# Nanobody mutations at a helical surface of Methanofollis PBS lyase

The nanobody covers a mostly helical surface of a PBS lyase from Methanofollis, where nonpolar side chains lie among serines and charged residues, and it extends onto neighbouring loops. The structures and every rise or fall in binding described here come from computation, with no experimental check.

Target sequence, possibly a single domain: MDESISSLIRALSDPDIEKRHAAEDAIVSMGEGAIMPLIEVLAGDGTESFRWYVARILARIGVTAIKPLIMTMVVNDDPVFRRYAAAALGSMGETAVEPLIAVFSSEDRELRGFAMLALCRIGKPAIESLKRLSACDDDVLKSCASLTLWKMGEEGIGGLVESIEQEETT

Starting nanobody: QLQLVESGGGLVQAGGSMRLSCAASRNVKINDIGWHRQAPGKQRELVAKILLEVPLYADSVKGRFTISRDNTKNTVYLQMNSLKVEDTAVYYCAAFVTDEYRSYWGQGTQVTVSS

Computed backbone of the complex, before any changes:
């Protein structure tokens, strides 16, 4: 770990809120270089509130963190880590939708569940893609998409109804 | 319309090795591509896949099979070592193209492992 990234990560726990915010901004400015060190912290033994804070910082870094987060979720089956990773991905909006849908192809049912949680957190930007996926010709993908739409509530249920109607007309 | 063409199958003795190839007809971004197999009288099962650049394997083939991808040739390979009679099956290349919301399957290639 780079000495400067290690110092910035330590500063995220500083008692002074202004020092914590400055460290966060500096880490986000580092971009890709900060991603794997932050993922290691997320997978570590920090407090729940600290790991949620790190997940938010990963989300602020944005699209370049998506693939590293998913790749780590695939190989690290700890459900606590996977939940924080899903929260980070779910905070990234539309840019994470396609990569998360790709996770539905995994045979790991628990991993698929965390991808569904992340898509639910993304919300409205995911609905059109999930509608199309719920009409595809793969039973597992259809089921994952339909369940995700169902869990999104009224707007997701509306998308599910539209998908069923489109299948009937084809 | 993506076409997947498998090659490399055939007859091999137990303990032997074989490499399967799957060529994709277009250079499209495929985040999920790999191999399934179906033995006589059994359901089709996943063998190995590359999901977002991560290789994943069925437990029955871990340590014996290796999946790899050559993006310059739009080709995915399955290196099968230490083959067992139980590996006898038709092997299918399969991909899911997320932008098209569609699965694509090859026609299959027979692998027969003799004792």

Residues are numbered sequentially along each chain, without an antibody numbering scheme. Each design adds a mutation to the current lead, initially the starting nanobody, and is compared with it.

## Asp32Asn

Asp32, in the binder's CDR1, rests against target Ser105 and hydrogen bonds to it. With asparagine here, predicted affinity holds steady and the lead is unchanged. The amide keeps both interactions, suggesting that they do not need a negative charge.

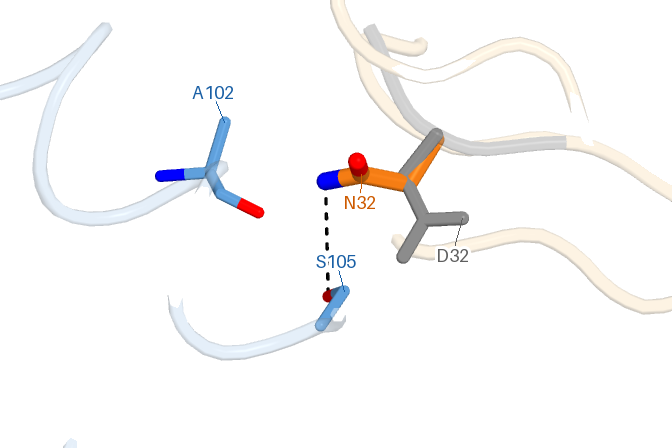
Asp32Asn near target Ala102 and Ser105, with the old side chain in gray, the new one in orange and target residues in blue. Dashes in these pictures mark polar contacts in a single prediction; the discussion ignores those that don't recur across predictions.

## Leu51Trp

Tryptophan replaces CDR2 residue Leu51, which touches Ser106 in a target loop. Predicted affinity falls sharply, and leucine stays. The variant cannot be placed reliably on the target, so its contacts are unknown, but the indole may fit poorly in the space leucine occupies.

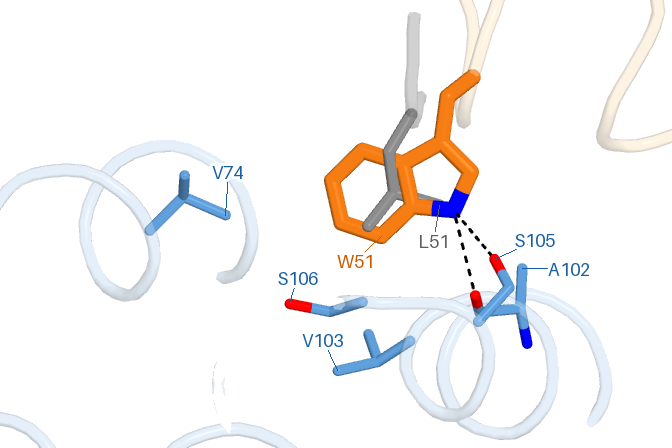
Leu51Trp with target Val74, Ala102, Val103, Ser105 and Ser106.

## Thr98Arg

In CDR3, Thr98 lies against the target's Glu98. Changing it to arginine makes little difference to predicted affinity, and the mutation is not kept. Arginine touches the glutamate without forming a salt bridge. An unfavorable approach between binder Asp99 and that glutamate disappears and binder Phe96 reaches target Cys136, but binder Tyr101 loses target Ser129, so gains and losses may cancel.

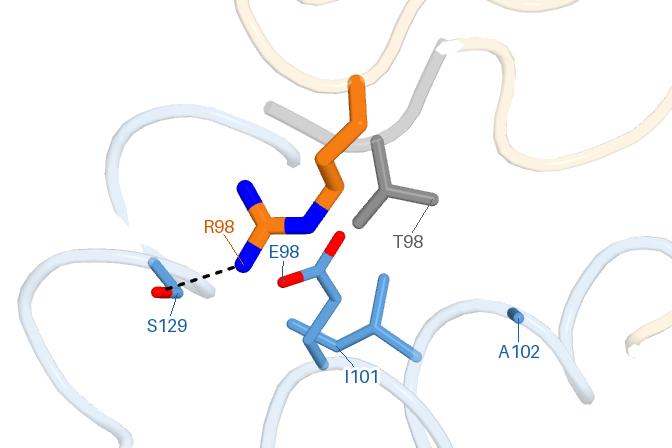
Thr98Arg with target Glu98, Ile101, Ala102 and Ser129.

## Leu52Asp

Leu52 of CDR2, which sits against target Ile70 and Ala102, becomes aspartate. The result is a large fall in predicted affinity, leaving the lead as it is. No dependable binding pose emerges. A likely cause is that a carboxylate gives up water on this nonpolar patch and gets little in return.

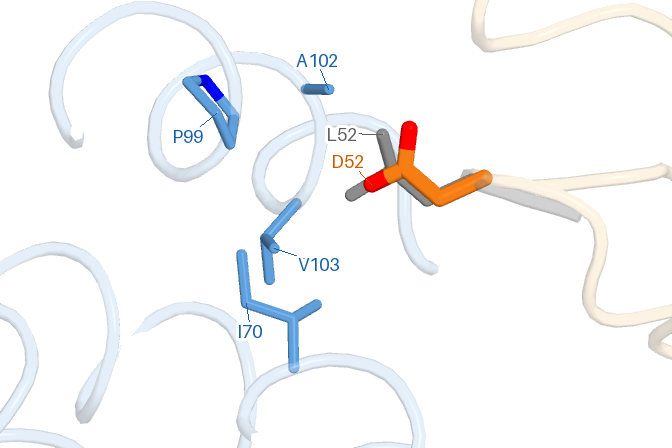
Leu52Asp, laid onto the current lead's pose, with target Ile70, Pro99, Ala102 and Val103.

## Asp32Gln

This design puts glutamine in place of binder Asp32, the hydrogen-bond partner of target Ser105. Predicted affinity falls, and the mutation is dropped. The modelled complex is too uncertain to interpret. Since asparagine is tolerated, glutamine's extra length is a more plausible cause than its lack of charge.

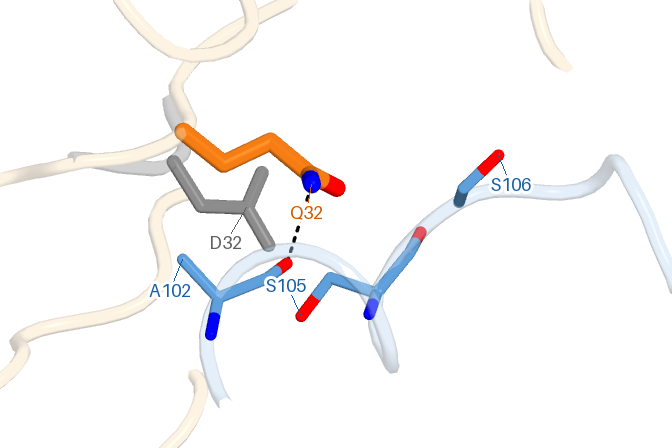
Asp32Gln beside target Ala102, Ser105 and Ser106.

## Val54Trp

CDR2 residue Val54 meets Met71 and Val74 on a target helix. When it becomes tryptophan, predicted affinity falls steeply, so valine is retained. There is no trustworthy pose to examine, though the large ring may crowd a site that accommodates a compact side chain.

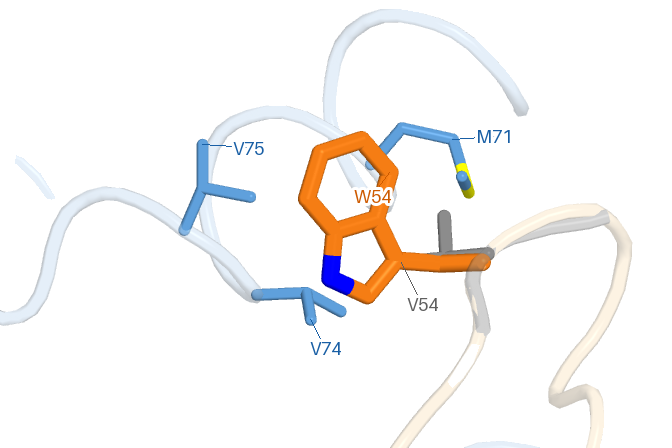
Val54Trp beside target Met71, Val74 and Val75.

## Asp32Ser

Binder Asp32, which both touches and hydrogen bonds to target Ser105, is changed to serine. Predicted affinity rises, and this design becomes the current lead. Serine keeps the hydrogen bond without the packing contact, while binder Phe96 gains contact with target Ile101 and Ala102. Taken with the asparagine and glutamine results, this suggests that a shorter polar side chain lets the surrounding surfaces settle together.

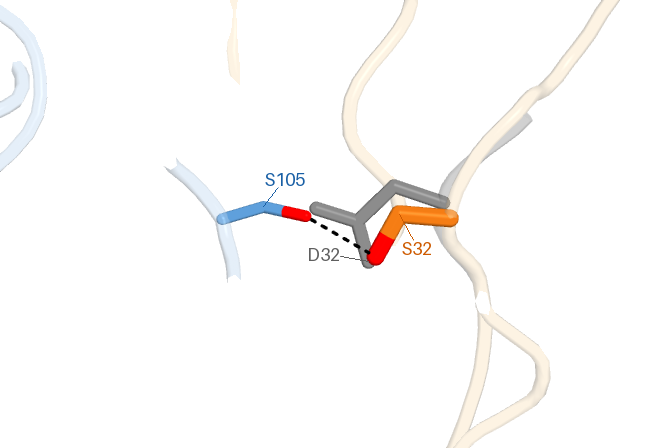
Asp32Ser next to target Ser105.

## Leu56Ile

Leu56 in CDR2 leans on target Val74 and is exchanged for its isomer, isoleucine. Predicted affinity rises, so Ile56 joins Ser32 in the current lead. It still touches Val74, and elsewhere binder Lys29 comes to rest against target Glu98. Branching closer to the backbone may improve the fit, although the local contacts offer no clear explanation.

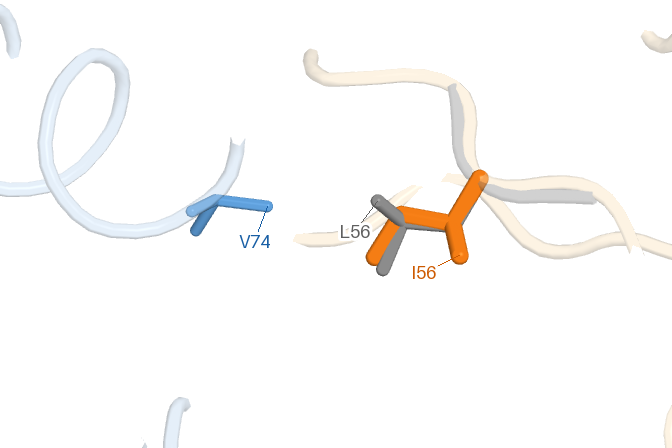
Leu56Ile next to target Val74.

## Val54Glu

Glutamate takes the place of binder Val54, whose neighbours are target Met71 and Val74. Predicted affinity falls far below that of the current lead, which is retained. The variant's position on the target is unresolved. Both replacements tried here are larger than valine, and glutamate probably adds the cost of holding a charge against nonpolar side chains.

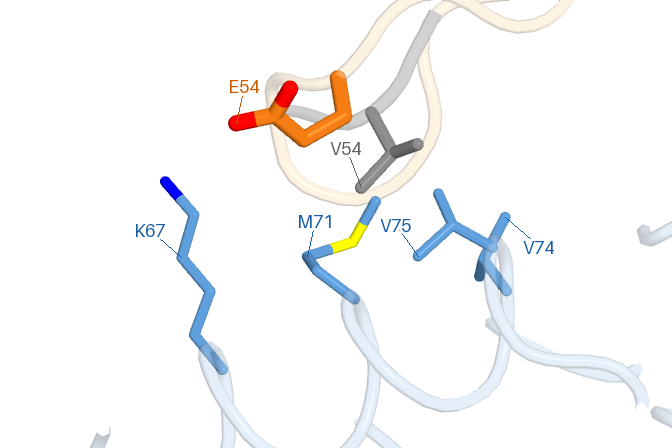
Val54Glu with target Lys67, Met71, Val74 and Val75.

## Phe96Ile

In the current lead, Phe96 of CDR3 spans target Ile101, Ala102, Ser105, Leu133 and Leu141. Substituting isoleucine brings a large fall in predicted affinity, and phenylalanine stays. Isoleucine reaches only Ser105 and Leu141. Binder Lys29 also loses its salt bridge to target Glu98, and binder His36 its hydrogen bond to target Glu107. The broad ring appears to bridge the target's helices in a way the smaller side chain cannot.

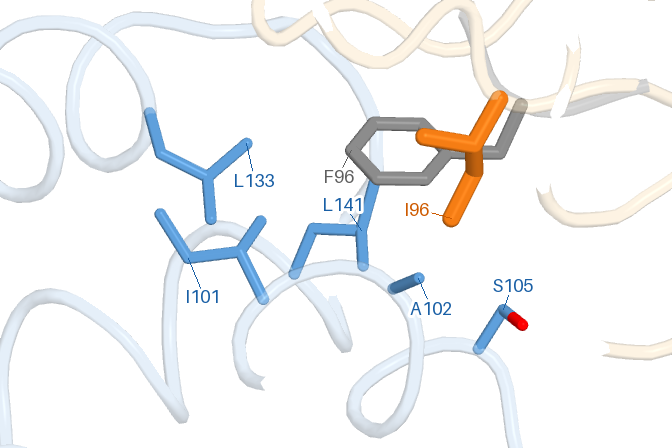
Phe96Ile among target Ile101, Ala102, Ser105, Leu133 and Leu141.

## Asn31His

Asn31, a CDR1 residue touching target Ala102, becomes histidine. Predicted affinity is essentially unchanged, and the lead keeps asparagine. Histidine stays against Ala102 and also touches and hydrogen bonds to target Glu98. Binder Lys29 no longer rests on that glutamate, so one interaction may simply replace another.

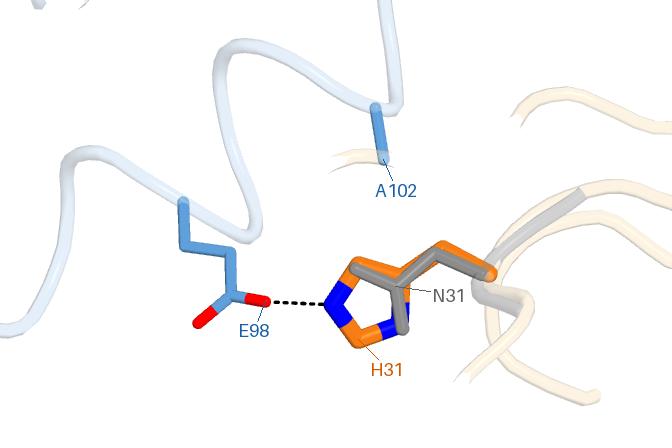
Asn31His beside target Glu98 and Ala102.

## Thr98Val

Binder Thr98 now contacts target Glu98 and Ile101, and valine swaps its hydroxyl for a methyl group. Predicted affinity rises sharply, making this design the current lead. Valine keeps both neighbours and adds target Ala102, although binder Tyr101 loses its hydrogen bond to target Ser129. A compact nonpolar group probably matches the isoleucine and alanine surface better than either threonine or arginine does.

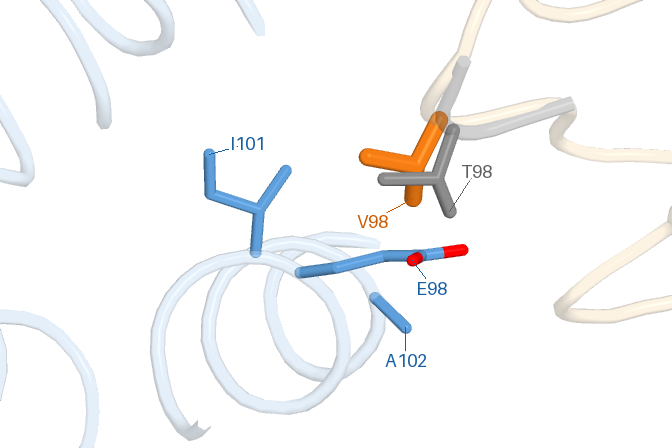
Thr98Val with target Glu98, Ile101 and Ala102.

## Tyr101Ala

Tyr101 of CDR3 lies across target Ser129, Arg132 and Leu133. Replacing it with alanine leaves predicted affinity about level, and the change is not carried forward. Alanine still touches Arg132 and Leu133, and the backbone of binder Asp99 gains a hydrogen bond to Arg132. Either the ring contributes little or the new bond may offset its removal.

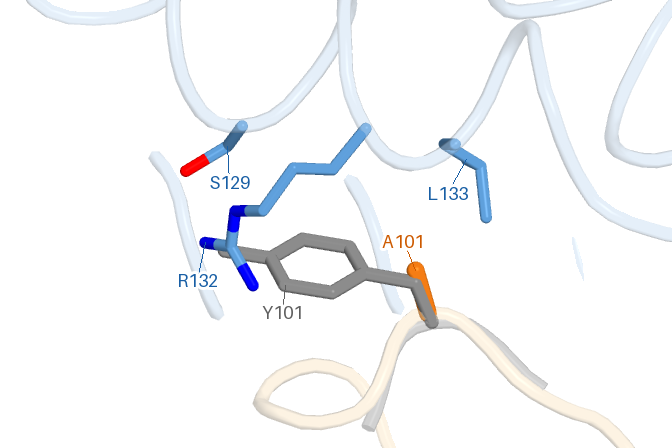
Tyr101Ala with target Ser129, Arg132 and Leu133.

## Leu51Phe

Binder Leu51, which in the current lead sits against target Ala102 and Val103, becomes phenylalanine. Predicted affinity falls a long way, and the design is set aside. The ring keeps those neighbours and also reaches target Ile70 and Met71. However, binder Ser32 loses its hydrogen bond to target Ser105, and binder Asn31 and Leu46 part from target Ala102 and Glu107, respectively. The added bulk seems to make local contacts by shifting other parts of the interface.

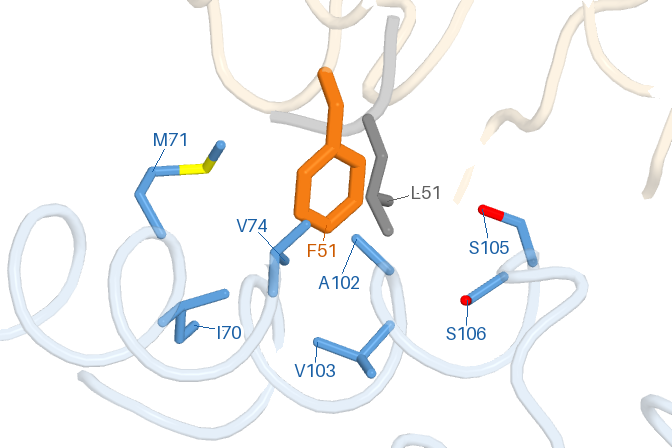
Leu51Phe among target residues including Ile70, Met71, Ala102 and Val103.

## Leu51Val

Valine is substituted for binder Leu51 at its contact with target Ala102 and Val103. A steep fall in predicted affinity follows, so the lead keeps leucine. The modelling does not settle on a reliable pose. Valine may be too short to fill the site, which together with the aromatic variants points to a need for leucine's particular size and shape.

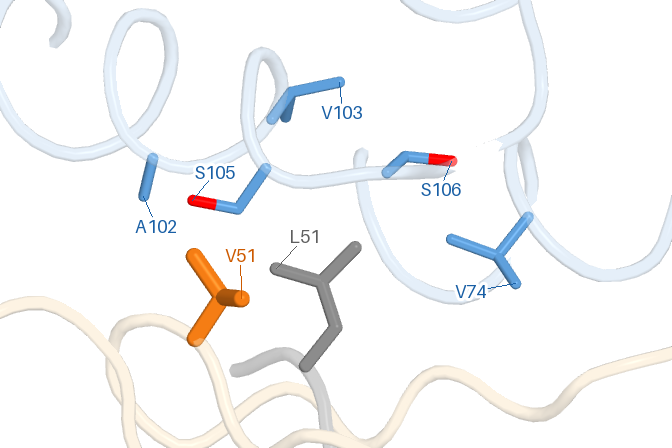
Leu51Val with target Val74, Ala102, Val103, Ser105 and Ser106.

## Tyr101Asp

Aspartate replaces binder Tyr101 where it meets target Ser129, Arg132 and Leu133. Predicted affinity falls heavily, and tyrosine remains. Aspartate touches Arg132 and Leu133, as alanine does, and even forms a salt bridge with the arginine, so the contacts do not explain the result. Because alanine is tolerated, the cost may come from placing a charge beside the target's leucine.

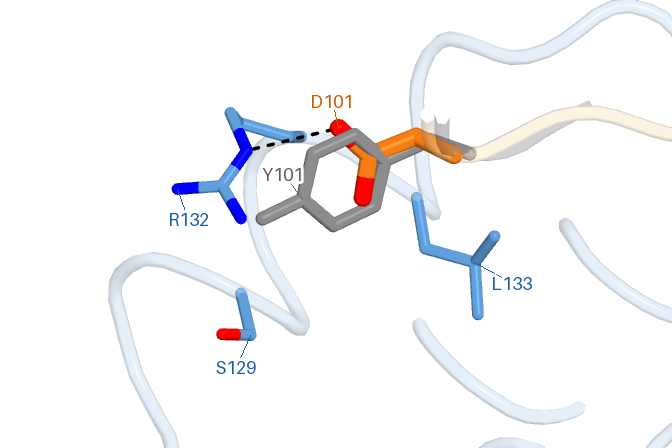
Tyr101Asp with target Ser129, Arg132 and Leu133.

## Asp32Ser, Leu56Ile and Thr98Val together

The best design of the series carries these three mutations. Its predicted affinity is far above that of the starting nanobody, and its interface is modelled with confidence.

Final sequence: QLQLVESGGGLVQAGGSMRLSCAASRNVKINSIGWHRQAPGKQRELVAKILLEVPIYADSVKGRFTISRDNTKNTVYLQMNSLKVEDTAVYYCAAFVVDEYRSYWGQGTQVTVSS

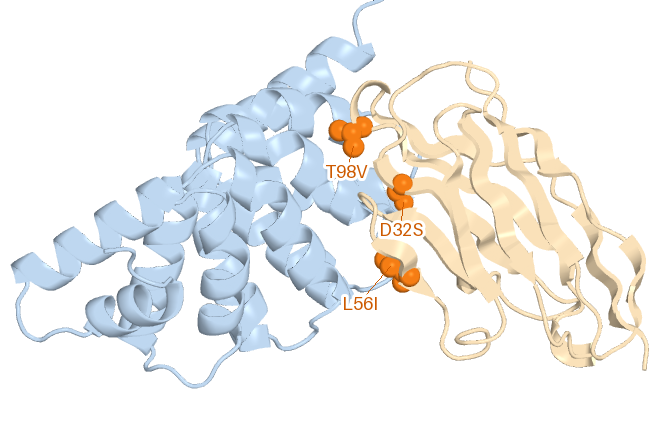
The whole final complex, with the target in pale blue, the binder in pale orange and the Ser32, Ile56 and Val98 side chains as orange spheres.

## What the predictions favor

The predictions favor closely fitted nonpolar side chains on the target's helices. In CDR2, that means leucine at 51 against target Ala102 and Val103, leucine at 52 against target Ile70, Pro99 and Ala102, and valine at 54 against target Met71 and Val74, with isoleucine preferred to leucine at 56. In CDR3, they favor the ring of Phe96 reaching from target Ile101 to Leu133 and Leu141, and a compact valine at 98.

Among the polar contacts, a short hydrogen-bonding side chain at binder position 32 best suits target Ser105. The final model also pairs binder Lys29, Lys49 and Glu53 with target Glu98, Glu107 and Lys67, respectively, though no mutation tests these salt bridges directly. Binder position 31 tolerates histidine, and 101 tolerates alanine.

The changes to avoid are negative charges at binder positions 52, 54 and 101, aromatic bulk at 51 and 54, smaller branched side chains at 51 and 96, and added length at 32. An extra contact or salt bridge does not by itself raise predicted affinity, and each new side chain has to suit the interface around it.